User: The target is a halobacterial output domain-containing protein from Halobacteria, possibly just one domain of it, and the binder is an 80-residue minibinder.

Target sequence: MSTVDSSSTSAADGETSVSFAVVEAVSAAVETPPLELPPLARAIDPDALNALFTDSRPGSQVEFRYAGCVVTVRSDRTVTVSADD

Starting design: PPRRLEIVVIKKDDTVIVSINGKELTYKAKGPDIRIIIEDDGDPKEVLNRFKFLIKVVVKLLGLEDKLEELFDLLKEALQ

Predicted structure:
Amino acid sequence: MSTVDSSSTSAADGETSVSFAVVEAVSAAVETPPLELPPLARAIDPDALNALFTDSRPGSQVEFRYAGCVVTVRSDRTVTVSADD
Amino acid sequence: PPRRLEIVVIKKDDTVIVSINGKELTYKAKGPDIRIIIEDDGDPKEVLNRFKFLIKVVVKLLGLEDKLEELFDLLKEALQ
């Protein structure tokens, strides 16, 4: 039986940040490895983005453009990616 | 009694509108477009402290650190 890979993924890191979630969601949406995406920092300060969501803020959301997509991050850490059109 | 707070930030092109409970301030800032919505309520002291932190983060995001005190004043007015 294979080792449960989820224990070695974002949850195992213990620091599943919003910025990591954004990059992974966009990577999946545009079918491009994360290392081939533009740097997130060019679109939004990743540390500031993470800080907005560390305080348990009901109703909070941030919308910005990244990698040709419109990205919306919500307080439940849901990330929505849609085409920029 | 609990107080409601809503912060809406709209950065489009070189213009940033910051609205706190519907009271708007407009600034100029470089950088990409962004929209931020933050809503919360609670005891006024707790909401004030929480939103002071959030305002600090927002100004860092937008490069508006020199407007921090003005935004703190607006936040305090919104919670009165």
């Amino acid at each position: 039986m294979s080792t449960v890979d989820s224990s070695s993924t974002s949850a195992a890191d213990g620091e599943t940040s919003v910025s990591f979630a954004v990059v992974e969601a966009v990577s999946a949406a545009v079918e491009t490895p994360p290392l081939e995406l533009p740097p997130l920092a060019r679109a939004i300060d990743p540390d500031a983005l993470n800080a907005l969501f560390t305080d348990s803020r009901p109703g909070s959301q941030v919308e910005f453009r990244y990698a040709g997509c419109v990205v919306t991050v919500r307080s439940d850490r849901t990330v929505t990616v849609s085409a920029d059109d | 009694p609990p107080r409601r707070l809503e912060i809406v930030v709209i950065k489009k092109d070189d213009t940033v509108i910051v609205s706190i409970n519907g009271k708007e301030l407009t600034y100029k800032a470089k950088g990409p477009d962004i929209r931020i919505i933050i809503e919360d309520d609670g005891d006024p002291k707790e909401v004030l402290n929480r939103f002071k932190f959030l305002i600090k983060v927002v100004v860092k995001l937008l490069g508006l650190e020199d407007k921090l005190e003005e935004l703190f004043d607006l936040l305090k007015e919104a919670l009165q």

How does the binder sit?

Expert: Its fourth strand pairs with a target strand: binder R35 and I37 make backbone hydrogen bonds with target E63 and Q61 and pack against them, while I36 rests on target V62. From the binder's first helix, F53, L54, V57 and L61 cover a hydrophobic patch formed by target I44, A48, A51 and L52. All structures and binding effects here are predictions, not measurements, and may be mistaken.

User: Taking this as the parent sequence, does I36R/L61N make it a weaker binder?

Expert: Yes, it is predicted to be far weaker. The variant has no reliable placement on the target. Binder I36 and L61 normally cover target V62, I44 and A48, so putting charged and polar groups there probably spoils the hydrophobic fit.

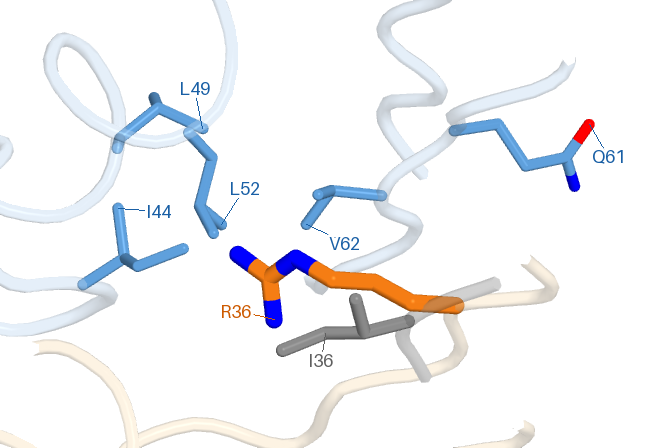
I36R, overlaid on the parent's pose near target I44, L52 and V62, with the old side chain gray, the new one orange and target residues blue. In every panel, a dashed line is a polar contact in that particular model; the text follows the consensus of the predictions, so the two can differ.

User: Is binding impaired by F53I/K60R?

Expert: No, predicted binding is about the same. On the binder's helix, I53 gives up phenylalanine's contact with target A51, while R60 forms a salt bridge with target D45, which lysine only grazes. The effects may cancel, or both may be small. The parent sequence stays.

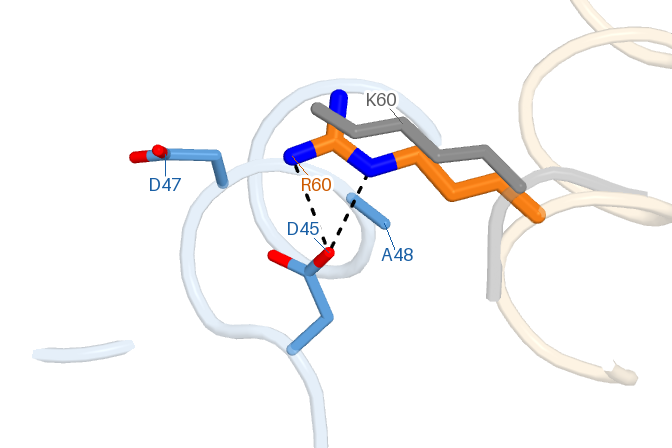
K60R with target D45, D47 and A48.

User: Does R50F/L61F compromise binding relative to the parent sequence?

Expert: Yes, severely in the prediction. Binder F50 packs against target L52 and R57, where arginine only brushes D55, and binder I34 gains target F64. But F61 leaves target A48 for A43 and D45, keeping I44, and binder V57 loses target A51. The larger ring may unseat the helix.

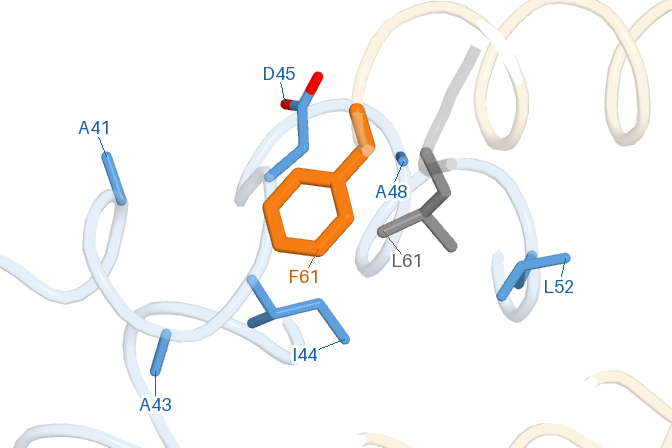
L61F with target A43, I44, D45 and A48.

User: Would ordering F53Y/L61Y give me a better binder?

Expert: No, expect a much worse one. Binder Y53 adds target A48 to its A51 contact, and I38 reaches target L52. However, Y61 abandons target I44 and A48 to pack on A43 and hydrogen-bond to its backbone, while binder V57 loses target A51 and L52. The new contacts seem poor compensation for that hydrophobic cover.

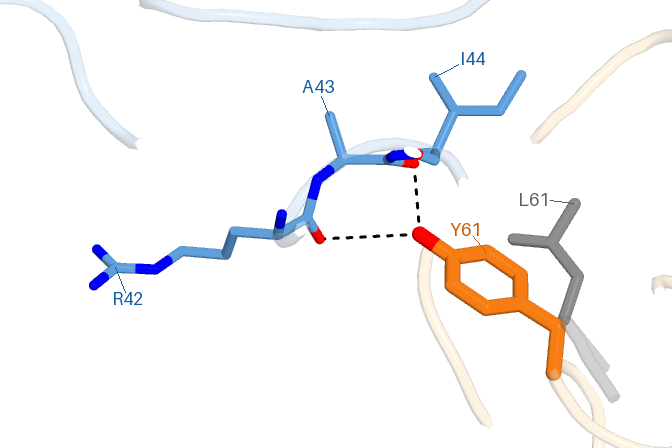
L61Y near target R42, A43 and I44, with the old binder overlaid on the new pose.

User: Does I34Y/I37Y weaken binding?

Expert: Yes, the prediction is weaker. On the binder's strand, Y34 packs against target F64, which isoleucine only skims. Y37 keeps the backbone bond to target Q61 but no longer packs against it, and binder L54 loses target L52. Two bulky rings may fit poorly along this strand.

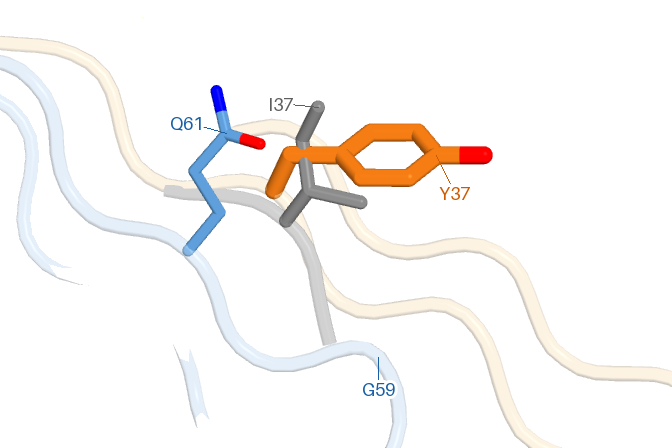
I37Y with target G59 and Q61.

User: Is binding impaired by I34W/I37Y?

Expert: Yes, predicted binding is greatly impaired. Binder Y37 again keeps only its backbone bond, and W34 hardly reaches target E63 and F64, though L61 gains target D45. Since I37Y is shared with the previous variant, tryptophan appears to suit position 34 less than tyrosine does.

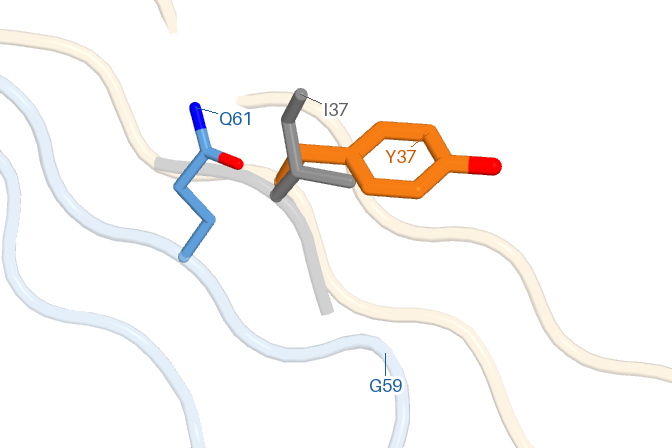
I37Y, in the variant with I34W, beside target G59 and Q61.

User: Does D33N/F53M compromise binding?

Expert: Yes, it is predicted to. Binder loop position 33 only brushes target F64 and R65 either way, and M53 loses target A51. Removing a negative charge near R65 might matter, but the contacts give no clear explanation, since F53I/K60R sheds the same A51 contact without evident cost.

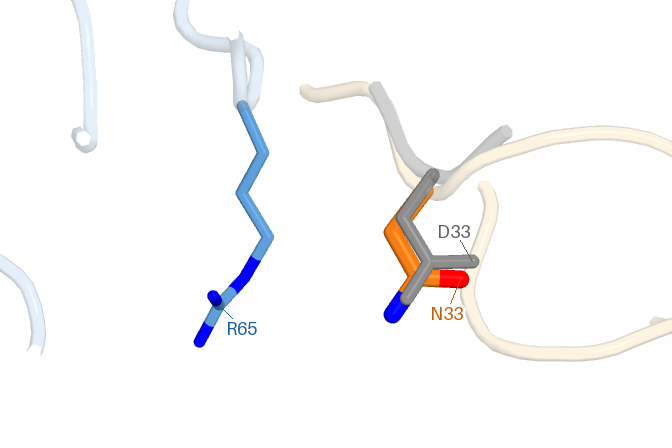
D33N with target R65.

User: Would R35K/L61A give me a better binder?

Expert: No, a far worse one, by prediction. Binder K35 preserves arginine's backbone bond and packing with target E63, but A61 is too short to cover target I44 and A48. Binder V57 trades target A51 and L52 for D45, and F53 picks up target A48. Losing leucine's bulk is the likelier cause.

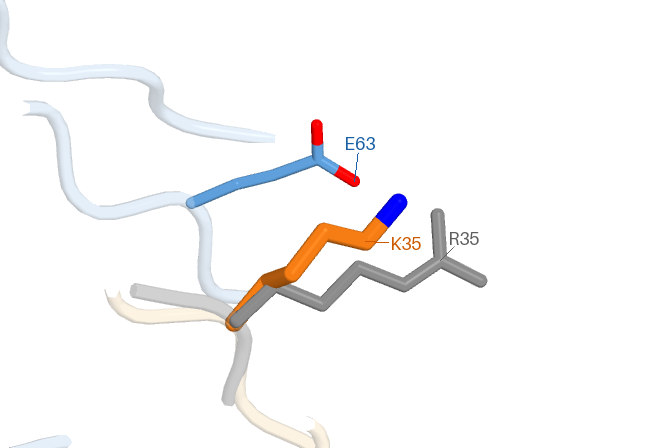
R35K with target E63.

User: Does I36T/E39F make this a weaker binder?

Expert: Yes, predicted binding is much weaker. Binder T36 still meets target V62. F39 packs on target G59 and makes a backbone hydrogen bond to S60, where glutamate has only glancing contact. Binder L61 gains target D45, while I37 stops packing on target Q61. Threonine's hydroxyl may suit the hydrophobic site poorly, though F39 could contribute.

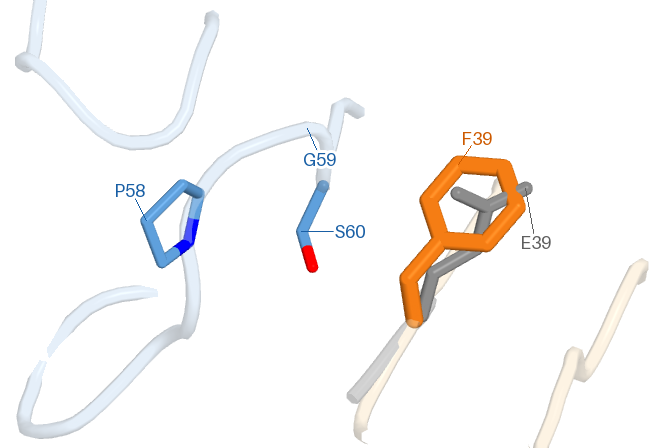
E39F with target P58, G59 and S60.

User: Is binding impaired by I36T/F53D?

Expert: Yes, it is modelled as impaired. Binder T36 keeps target V62, and I37 again loses its packing on target Q61. Binder D53 drops target A51, while K60 gains target A48. Both threonine variants fare poorly, suggesting that position 36 prefers isoleucine, although neither isolates that replacement.

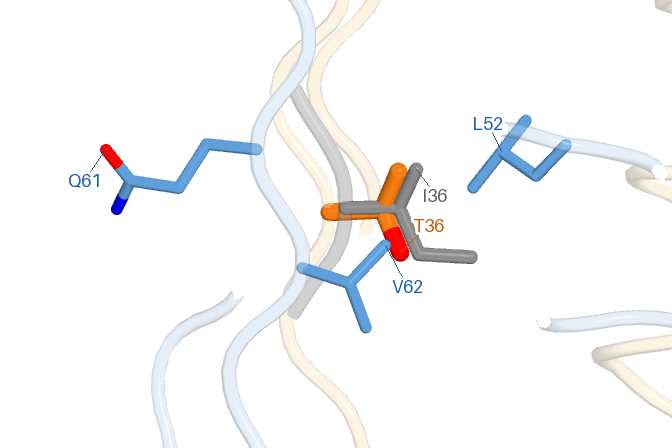
I36T with target L52, Q61 and V62.

User: Does F53K/L54Y compromise binding?

Expert: No, it roughly matches the parent sequence in the prediction and is not kept. Binder K53 loses target A51, and Y54 only skims target L52 and D55, where leucine packs against L52. Binder I36 now reaches L52, perhaps compensating. Neither original helix residue looks indispensable.

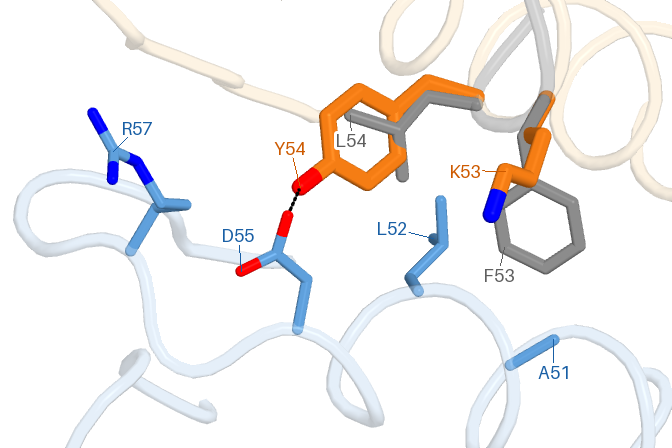
L54Y and F53K with target A51, L52, D55 and R57.

User: Would ordering D40Y/V58Y improve on what I have?

Expert: No, the predicted binder is worse. Binder Y40, replacing an aspartate without stable contact, hydrogen-bonds to the target L52 backbone and packs on D55 and S56. Binder Y58 covers target I44, A48 and L52, where valine only grazes L52. The pose shifts, bringing binder I38 to target L52 and E39 to target R57. But binder V57 loses target A51 and L52, and L61 loses target A48, so the rings seem to displace existing packing.

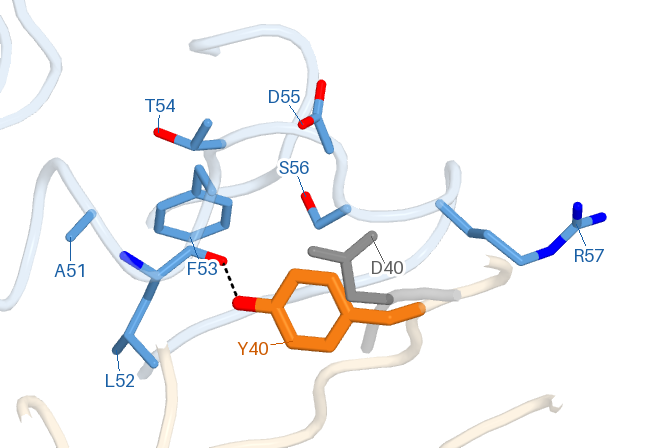
D40Y near target L52, D55, S56 and R57, with the old binder overlaid on the new pose.

User: Does I37T/L54K make it a weaker binder?

Expert: No, a stronger one in the prediction, and it becomes the parent sequence. Binder K54 exchanges leucine's packing on target L52 for a salt bridge with D55 and a hydrogen bond to S60. Binder T37, a good strand former, keeps the backbone bond to target Q61 without the packing, and E39 adds a backbone bond to target G59. Lysine's polar contacts and the longer strand pairing plausibly help, but the two replacements cannot be credited separately.

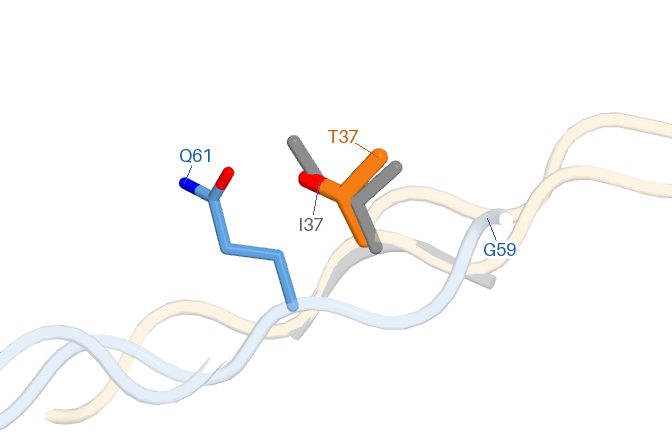
I37T with target G59 and Q61.

User: Is binding impaired by I36V/D40T?

Expert: Yes, it is predicted to fall below the new parent sequence. Binder V36 still touches target V62, with one carbon fewer. In this parent, binder D40 forms a salt bridge with target R57, which neutral T40 loses. That lost pairing is the most visible candidate for the cost.

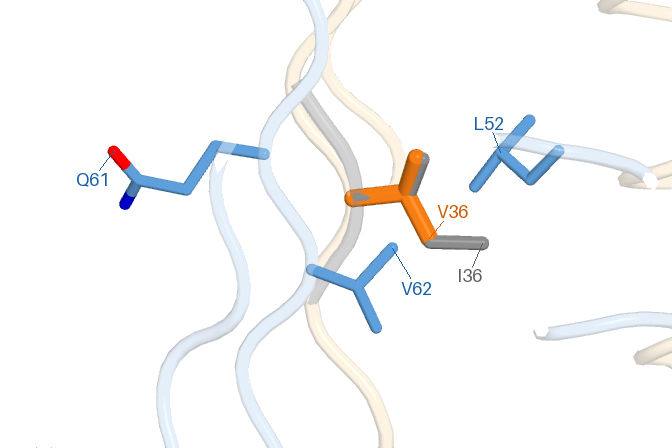
I36V with target L52, Q61 and V62.

User: Does R35Q/I36L compromise binding?

Expert: Yes, the prediction is worse. Binder Q35 keeps the backbone bond to target E63, L36 still packs on target V62, and K60 even gains a salt bridge with target D45. The contacts don't explain the decline. Losing positive charge near E63, or isoleucine's strand-favoring shape, could matter.

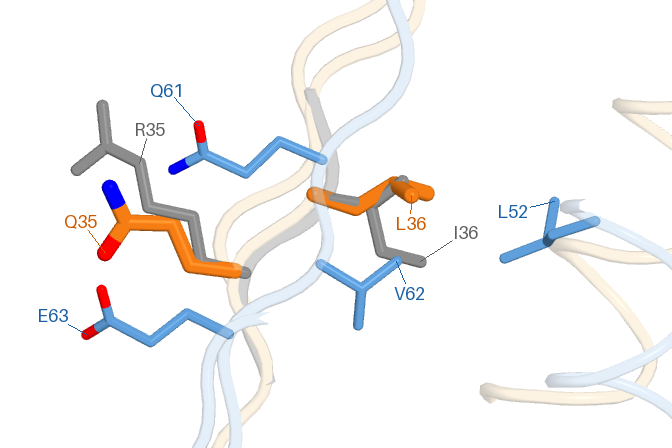
R35Q and I36L with target L52, Q61, V62 and E63.

User: Would I36L/V58A give me a better binder?

Expert: No, expect a worse one. Here binder L36 only grazes target V62, L52 and Q61, and A58 loses valine's light touch on target L52. Binder R35 gains packing on target E63, but the two replacements probably leave the hydrophobic center less well filled.

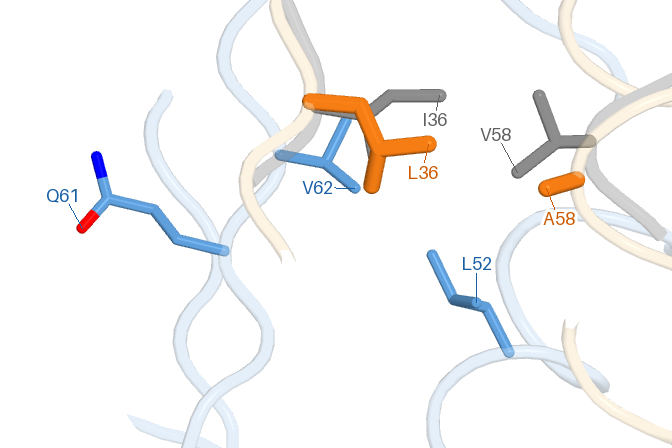
I36L and V58A with target L52, Q61 and V62.

User: Does P1S/D41E weaken binding?

Expert: No, it is predicted to strengthen it, and this variant becomes the parent sequence. Binder position 1 has no stable target contact as proline or serine. On the strand, E41 just reaches target R57, which aspartate does not. A longer acidic side chain could favor that positive neighbor, but so faint a contact hardly explains the gain.

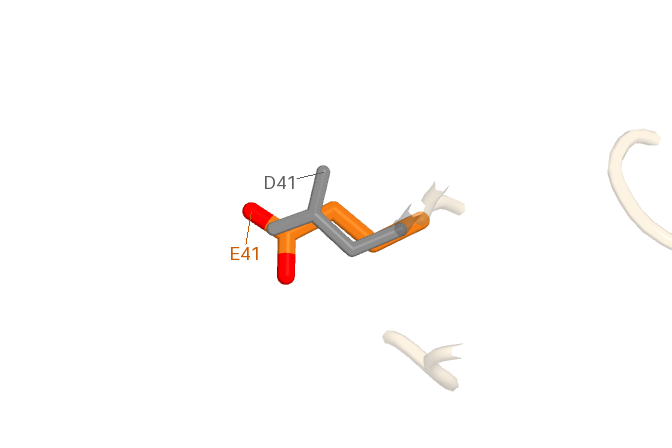
D41E, with no target residue close enough to be drawn.

User: Which design is best overall?

Expert: The one carrying P1S/I37T/D41E/L54K. It is predicted to bind far better than the starting design, with a confidently modelled interface.

Final sequence: SPRRLEIVVIKKDDTVIVSINGKELTYKAKGPDIRITIEDEGDPKEVLNRFKFKIKVVVKLLGLEDKLEELFDLLKEALQ

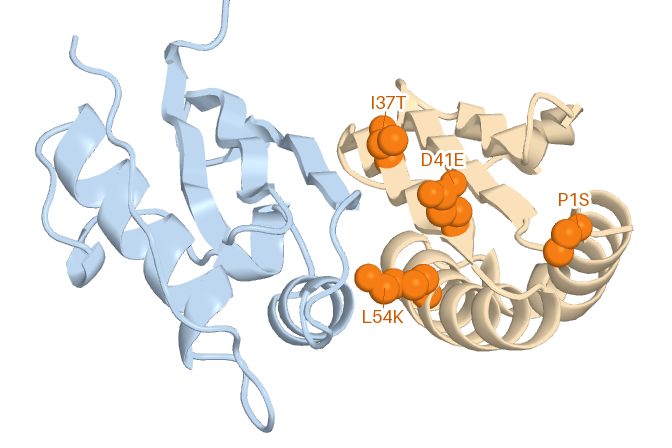
The final complex, with the target pale blue, the binder pale orange and side chains that differ from the start as orange spheres.

User: What does this target want from a binder?

Expert: The predictions favor a strand that pairs through binder positions 35, 37 and 39 with the backbone of target E63, Q61 and G59. Beside it, they favor branched hydrophobic side chains: binder I34 against target I44 and V62, I36 against V62, V57 against A48, A51 and L52, and L61 against I44 and A48. Every variant replacing I36 fares worse, and every one replacing L61 far worse, though always alongside a second replacement. Binder F53 covers target A51 but seems more negotiable.

At the polar edge, they favor complementary charges, with binder K54 reaching target D55, S60 and the L52 backbone, and binder D40 pairing with target R57. Binder R50 also lies against R57, a like-charge contact whose value is unresolved.

They discourage shrinking, enlarging or adding polarity to positions 36 and 61, and crowding the interface with aromatic rings, whose new contacts often come at the expense of the helix's existing packing.